# Substitution analysis of a minibinder against a DUF1416 domain-containing protein

The starting design is an 86-residue minibinder that rests its first helix, the following loop and its first strand against a largely β-stranded surface of a DUF1416 domain-containing protein. All structures and effects described here come from computation, not experiment.

Target sequence: MRLHGRVRREGEPVEGAYVQLIGPSGEFTAEARTDEGGRFLFYPVPGTWILRGVLPGGRRLEQPVTLVAGQNVEIELRLAVDGPEQTSESKAS

Starting design: GLSFEEEMILRFKNALKLGVRPQLDMPEPHDFTPEDKAKLERLLEELLAKYPQYKGFTVDLEVVPDPRVEDPNRPAYSVKLTVKPQ

In silico complex, binder last:
Amino acid sequence: MRLHGRVRREGEPVEGAYVQLIGPSGEFTAEARTDEGGRFLFYPVPGTWILRGVLPGGRRLEQPVTLVAGQNVEIELRLAVDGPEQTSESKAS
Amino acid sequence: GLSFEEEMILRFKNALKLGVRPQLDMPEPHDFTPEDKAKLERLLEELLAKYPQYKGFTVDLEVVPDPRVEDPNRPAYSVKLTVKPQ
């Protein structure tokens, strides 16, 4: 199955950010960097995962995501300016 | 802690165990030689071969410029691991 999405900051795509896929027991399984449109793509299986975004300057955000068989999940990771606020949206498809 | 190679192998194994296609982008250590790369590639290929869903796939290690470091006086590189059709 596919887990894909975008990283944005104040509505703008973030190129070169790192997105990590973390397993249910904290296992680091995959890492990708975002393209010019802020896009990333992983090939996981159903289960509970954590998407961790790492940006220039070391800011991090985490979003839990639950993947169900037969769904392609699209996620947007959104960063707040200069804040600890973690705001993320996800849609099952 | 773990060496670069040990950490990459651990993350690769975690991906395989959990059914995630391996995909990594790790900072290159300063002492990482072409010989080290070749040995690591061979080991990762042996591990991949144990998984039938990756028949016809190969491990690709590529040393690339670090996308977040554009300092020509201090070039930084990463080792990008992908699993792709042969």

From the binder's helix, Arg11, Asn14, Ala15 and Leu18 cover the target's Glu27–Thr29 segment. In the loop, Val20 sits in a mostly hydrophobic patch, while Arg21 and Gln23 hydrogen-bond to the target's backbone. Leu24 and Asp25 continue the interface along the strand, and Pro67 and Arg68, from a later loop, reach the target's Tyr18.

## 1. R21Q+Q23R

The binder's Arg21 lies against target Tyr43 and pairs with its backbone. Gln23 hydrogen-bonds to the backbone of target Glu31 and Leu41 and touches Phe42. With both substitutions applied, predicted binding is greatly reduced. No reliable pose emerges, and neither substitution can be blamed individually.

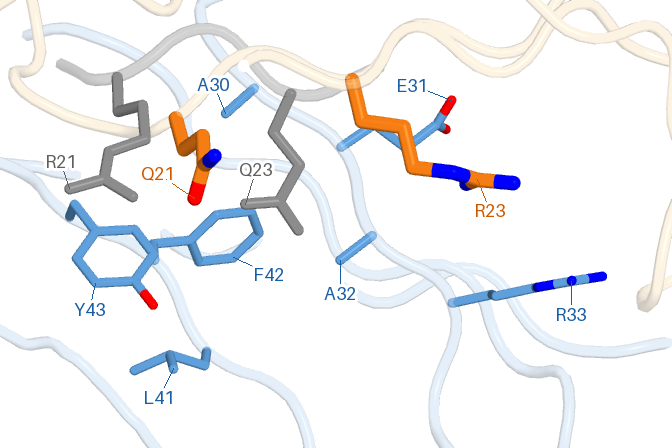
R21Q+Q23R overlaid on the earlier pose near target Glu31, Leu41, Phe42 and Tyr43, with old side chains gray, new ones orange and target residues blue. These views use one predicted model apiece and draw its polar contacts as dashes; a bond that most other predictions lack is treated as absent in the text.

## 2. A15H

Ala15, on the binder's helix, rests against target Thr29. The prediction flags a large loss of affinity. The mutant cannot be placed with confidence, possibly because an imidazole ring does not fit a space suited to a methyl group.

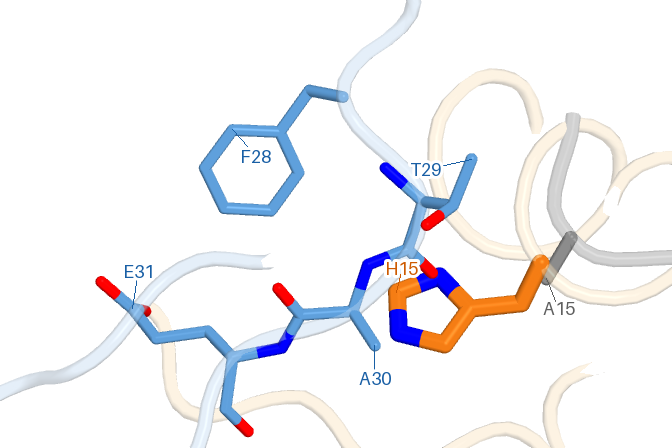
A15H overlaid on the earlier pose, beside target Phe28, Thr29, Ala30 and Glu31.

## 3. P65S

Pro65, on the binder's second strand, only grazes target Arg33. The mutant is expected to bind about as well as the running best and is not retained. Serine makes no persistent contact, and binder Pro67 and Arg68 lose their packing against the target, which suggests that those contacts contribute little.

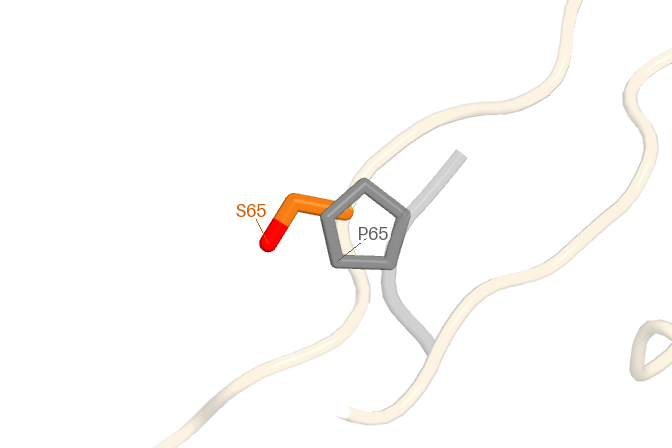
P65S, with no target residue near enough to be drawn.

## 4. V20W+R68D

The binder's Val20 nestles among target Leu21, Thr29, Pro44 and Trp49, while Arg68 leans on target Tyr18. With this pair in place, modelled binding falls sharply, and no dependable pose is found. Tryptophan plausibly overfills the valine site, although the charge reversal at position 68 may also contribute.

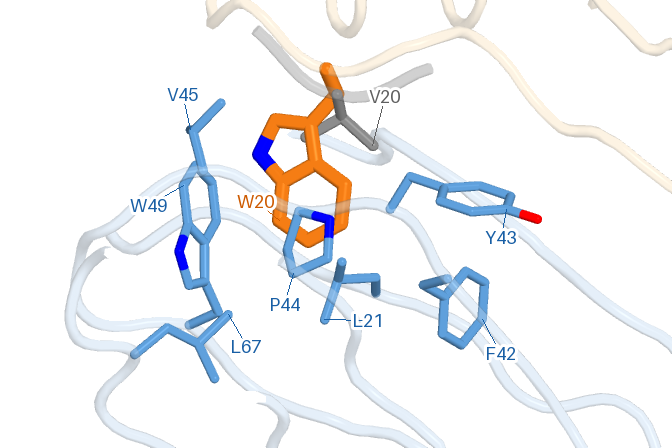
V20W among target residues including Leu21, Pro44 and Trp49.

## 5. L24E

Leu24, on the binder's first strand, contacts target Phe28. The calculation signals a severe drop in affinity. The binding mode becomes uncertain, but a carboxylate is probably a poor replacement for a hydrocarbon beside an aromatic ring, particularly with target Glu31 nearby.

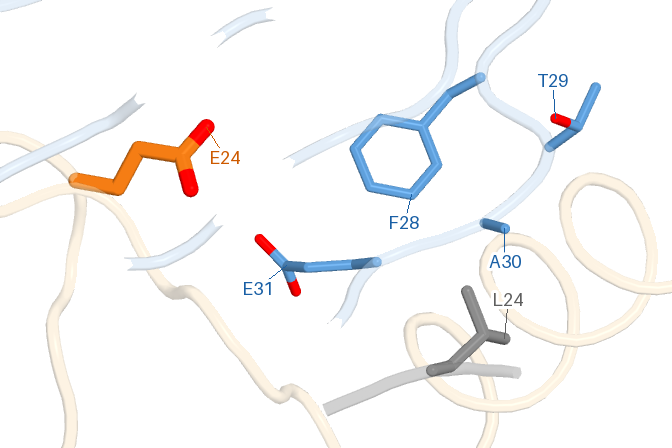
L24E superimposed on the earlier pose, with target Phe28, Ala30 and Glu31.

## 6. Q23W

This mutant changes only Gln23, the binder loop residue that links target Glu31, Leu41 and Phe42. It is predicted to bind far more loosely than the running best. No convincing complex results, perhaps because the rigid indole prevents the close approach that backbone hydrogen bonds require.

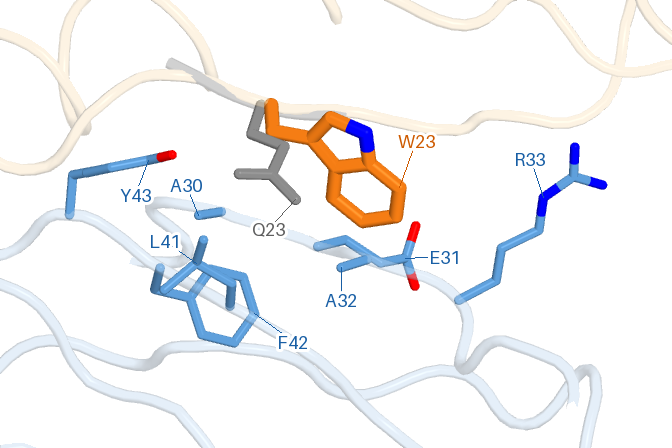
Q23W superimposed on the earlier pose, near target Glu31, Ala32, Leu41 and Phe42.

## 7. A15V+D25Y

The binder's Ala15 touches target Thr29, and Asp25, on the first strand, lies against target Tyr18 and forms a salt bridge with Arg33. With both replaced, computed binding is much weaker, and the pose is unresolved. Crowding at position 15 and loss of the charge pair are both plausible causes that this mutant cannot separate.

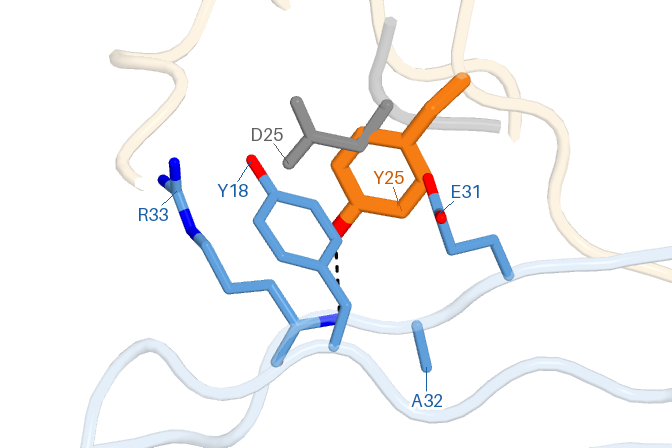
D25Y beside target Tyr18, Glu31, Ala32 and Arg33.

## 8. N14Y

Asn14, on the binder's helix, hydrogen-bonds to the backbone of target Phe28. The prediction points to a loss of affinity. Tyrosine merely brushes Phe28, so the missing hydrogen bond is the likely cause. Elsewhere, binder Leu18 gains contact with target Thr29, and target Tyr18 gains a hydrogen bond from Arg68 while losing contact with Pro67.

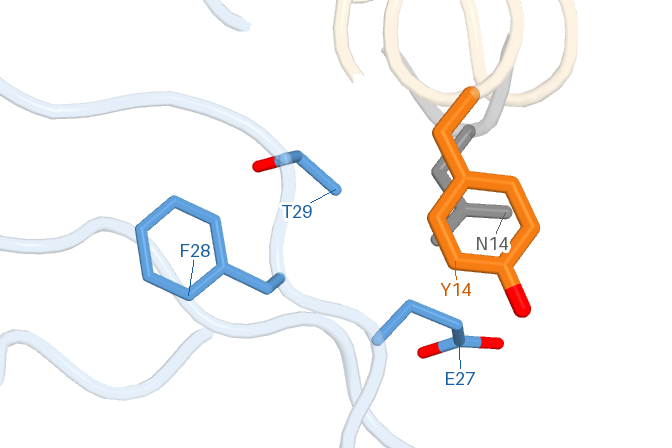
N14Y next to target Glu27, Phe28 and Thr29.

## 9. K17R

Lys17, also on the binder's helix, has no lasting contact with the target. The mutant is expected to bind more tightly than the running best, and K17R is carried forward. Arginine forms a salt bridge with target Glu27, although binder Pro67 loses contact with target Tyr18. Since the charge is unchanged, the benefit probably reflects arginine's longer reach and the ability of its guanidinium group to pair with a carboxylate.

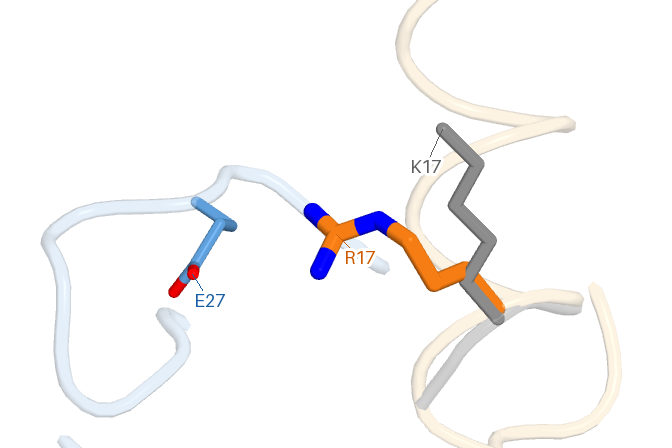
K17R and target Glu27.

## 10. E28I

The binder's Glu28 lies in a loop beyond the first strand and does not consistently touch the target. With E28I applied, predicted binding is enhanced, and the substitution joins K17R in the running best. Isoleucine finds no stable partner on the target either, so the contacts do not explain the gain.

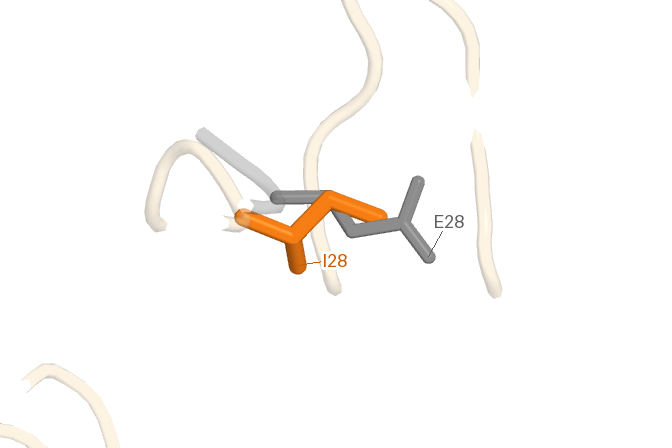
E28I, with no target residue within drawing distance.

## 11. Q23M+D25N

The binder's Gln23 still links target Glu31, Leu41 and Phe42. Asp25 pairs with target Arg33 and, in the running best, both touches and hydrogen-bonds to Tyr18. The calculation indicates essentially unchanged affinity, and the pair is not kept.

Methionine preserves the backbone pairing with target Glu31 and loses the bond to Leu41, but lies against Ala32, Phe42 and Tyr43. Asparagine stays against target Tyr18 and exchanges its earlier polar contacts for a hydrogen bond to the Glu31 backbone. Gains and losses may cancel, with flexible methionine apparently fitting where tryptophan does not.

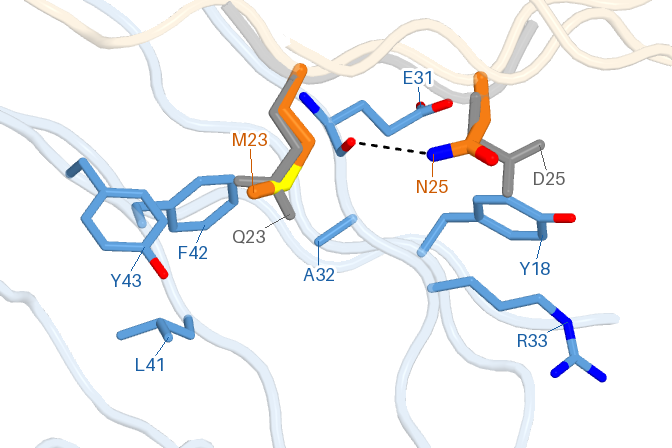
Q23M+D25N with target Tyr18, Glu31, Arg33, Phe42 and Tyr43.

## 12. F57W+P65D

Phe57 and Pro65 belong to the binder's second strand, and neither holds a contact with the target in the running best. The mutant is predicted to bind more tightly, and both substitutions are carried forward. Trp57 makes no regular contact, whereas Asp65 hydrogen-bonds through its backbone to target Arg33. Removing proline may let the backbone adjust, but serine brought no gain here in an earlier background. The negative charge or Trp57 may therefore matter, and neither substitution can take sole credit.

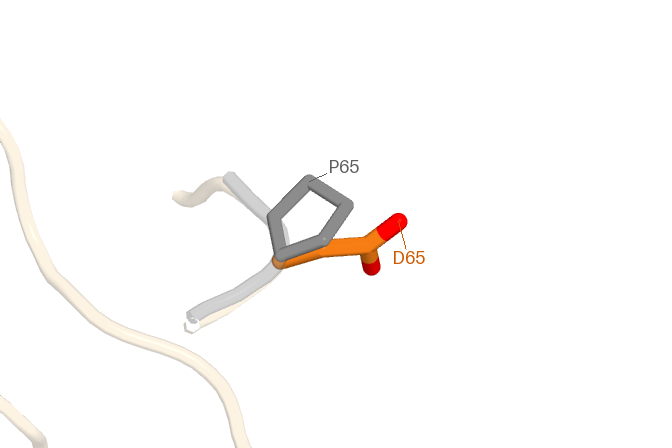
P65D, with no target residue close enough to appear.

## 13. L18W+L24D

In the running best, the binder's helical Leu18 touches target Glu27, and Leu24 lies against target Phe28 and Ala30. With both substituted, modelled binding is greatly diminished.

Tryptophan spreads over target Pro24, Glu27, Thr29 and Trp49, while aspartate sits near the like charge of target Glu31. Binder Arg11 gains a salt bridge to that glutamate, and Ala15 loses contact with target Thr29. Repulsion and lost hydrophobic packing at position 24 would agree with L24E, though a cost from the tryptophan cannot be excluded.

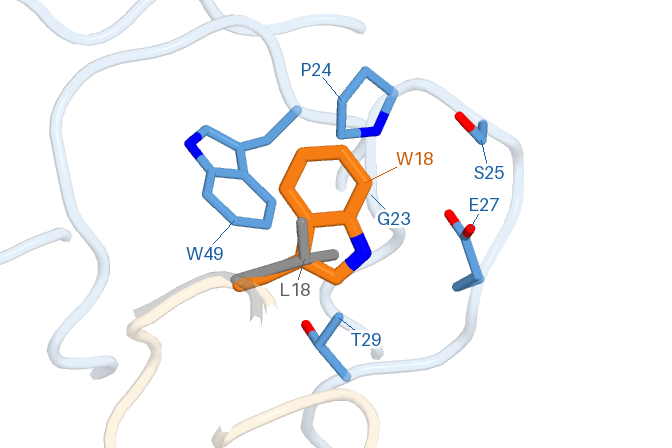
L18W near target Pro24, Glu27, Thr29 and Trp49.

## 14. R11M+R68I

Both binder arginines rest on aromatic target residues, Arg11 on Phe28 and Arg68 on Tyr18. The prediction registers little change in affinity, and the running best stands.

Methionine covers target Phe28, Thr29 and Ala30, and isoleucine shifts to target Arg33. Binder Asp25 gains backbone pairing with target Glu31 and contact with Ala32 and Arg33, but leaves Tyr18, while binder Leu24 parts from target Ala30. The arginines may serve mainly as packing surfaces, a role that nonpolar side chains can also fill.

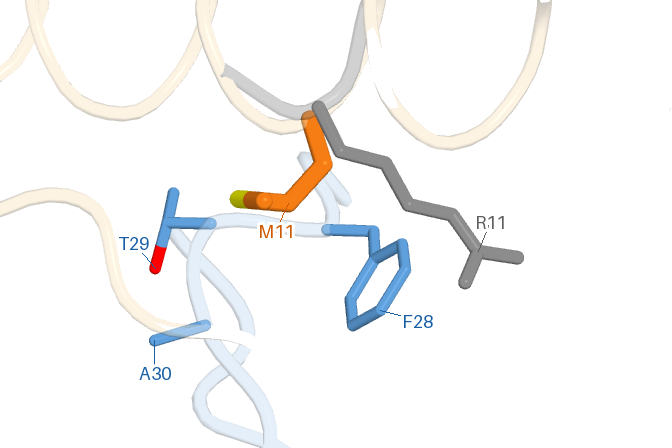
R11M alongside target Phe28, Thr29 and Ala30.

## 15. H30P

His30 occupies a binder loop and has no sustained contact with the target. Expected binding is on par with the running best, and the substitution is not adopted. Proline is similarly uninvolved, and the loop appears to tolerate its restricted backbone.

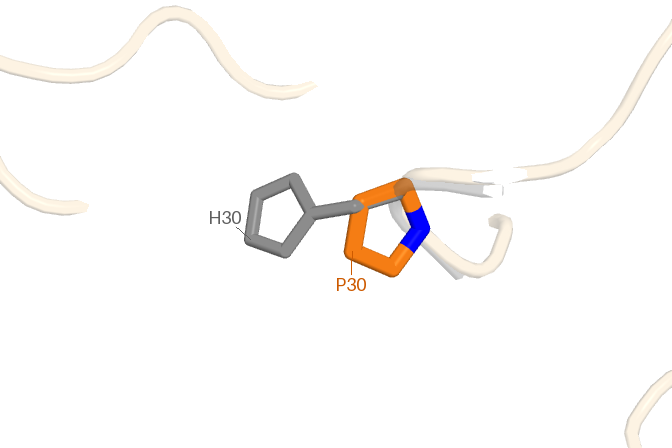
H30P, with no target residue near enough to be shown.

## 16. L24K

This substitution puts a positive charge where the binder's Leu24 meets target Phe28 and Ala30. With L24K applied, predicted binding is much reduced.

Lysine still touches target Phe28 and hydrogen-bonds to the Thr29 backbone, but loses Ala30. New contacts from binder Leu18, Asp66 and Arg68 to target Trp49, Arg33 and Pro56, respectively, do not compensate. Because both signs of charge fare badly, repulsion from target Glu31 is an incomplete explanation. The shared problem is more likely the cost of stripping water from a charged group at a nonpolar site.

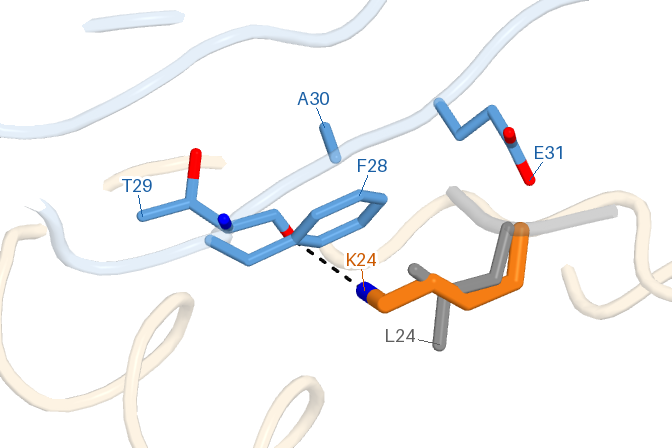
L24K beside target Phe28, Thr29, Ala30 and Glu31.

## The resulting design and the target's preferences

The best design overall carries K17R+E28I+F57W+P65D. It has a confidently modelled interface and is predicted to bind far better than the starting design.

Final design: GLSFEEEMILRFKNALRLGVRPQLDMPIPHDFTPEDKAKLERLLEELLAKYPQYKGWTVDLEVVDDPRVEDPNRPAYSVKLTVKPQ

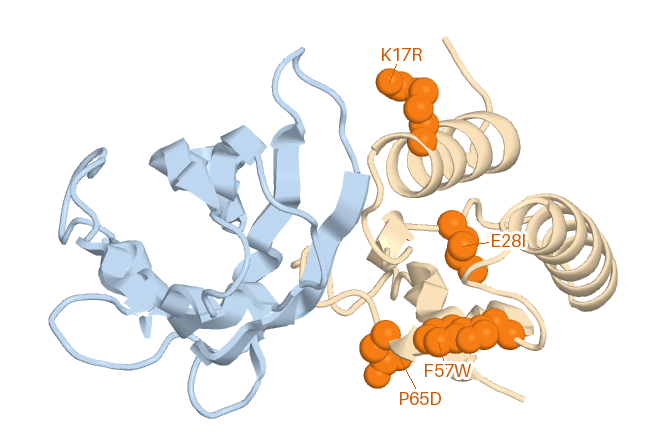
The final complex, with the target pale blue, the binder pale orange and side chains that differ from the start as orange spheres.

All four substitutions lie outside the original core of the interface. In the final model, target Arg33 pairs with binder Asp25 and hydrogen-bonds to Ser78 and the Asp65 backbone. The salt bridge from binder Arg17 to target Glu27 is not among this model's consistent contacts, so its role remains tentative.

The predictions favor a binder that preserves its core: an uncharged aliphatic residue at position 24 against target Phe28 and Ala30, a small one at 15 against Thr29, and a compact hydrogen-bonding one at 14 for the Phe28 backbone. Position 23 should maintain backbone pairing with target Glu31, as glutamine and methionine do. Less directly, the double mutants support a modest hydrophobic side chain at 20, continued backbone pairing between 21 and target Tyr43, and aspartate or asparagine at 25.

Around this core, the predictions favor arginine at 17, isoleucine at 28, and tryptophan at 57 together with aspartate at 65, while positions 11 and 68 appear more permissive. They argue against either charge at 24 and against bulky rings at 14, 15, 23 and probably 20.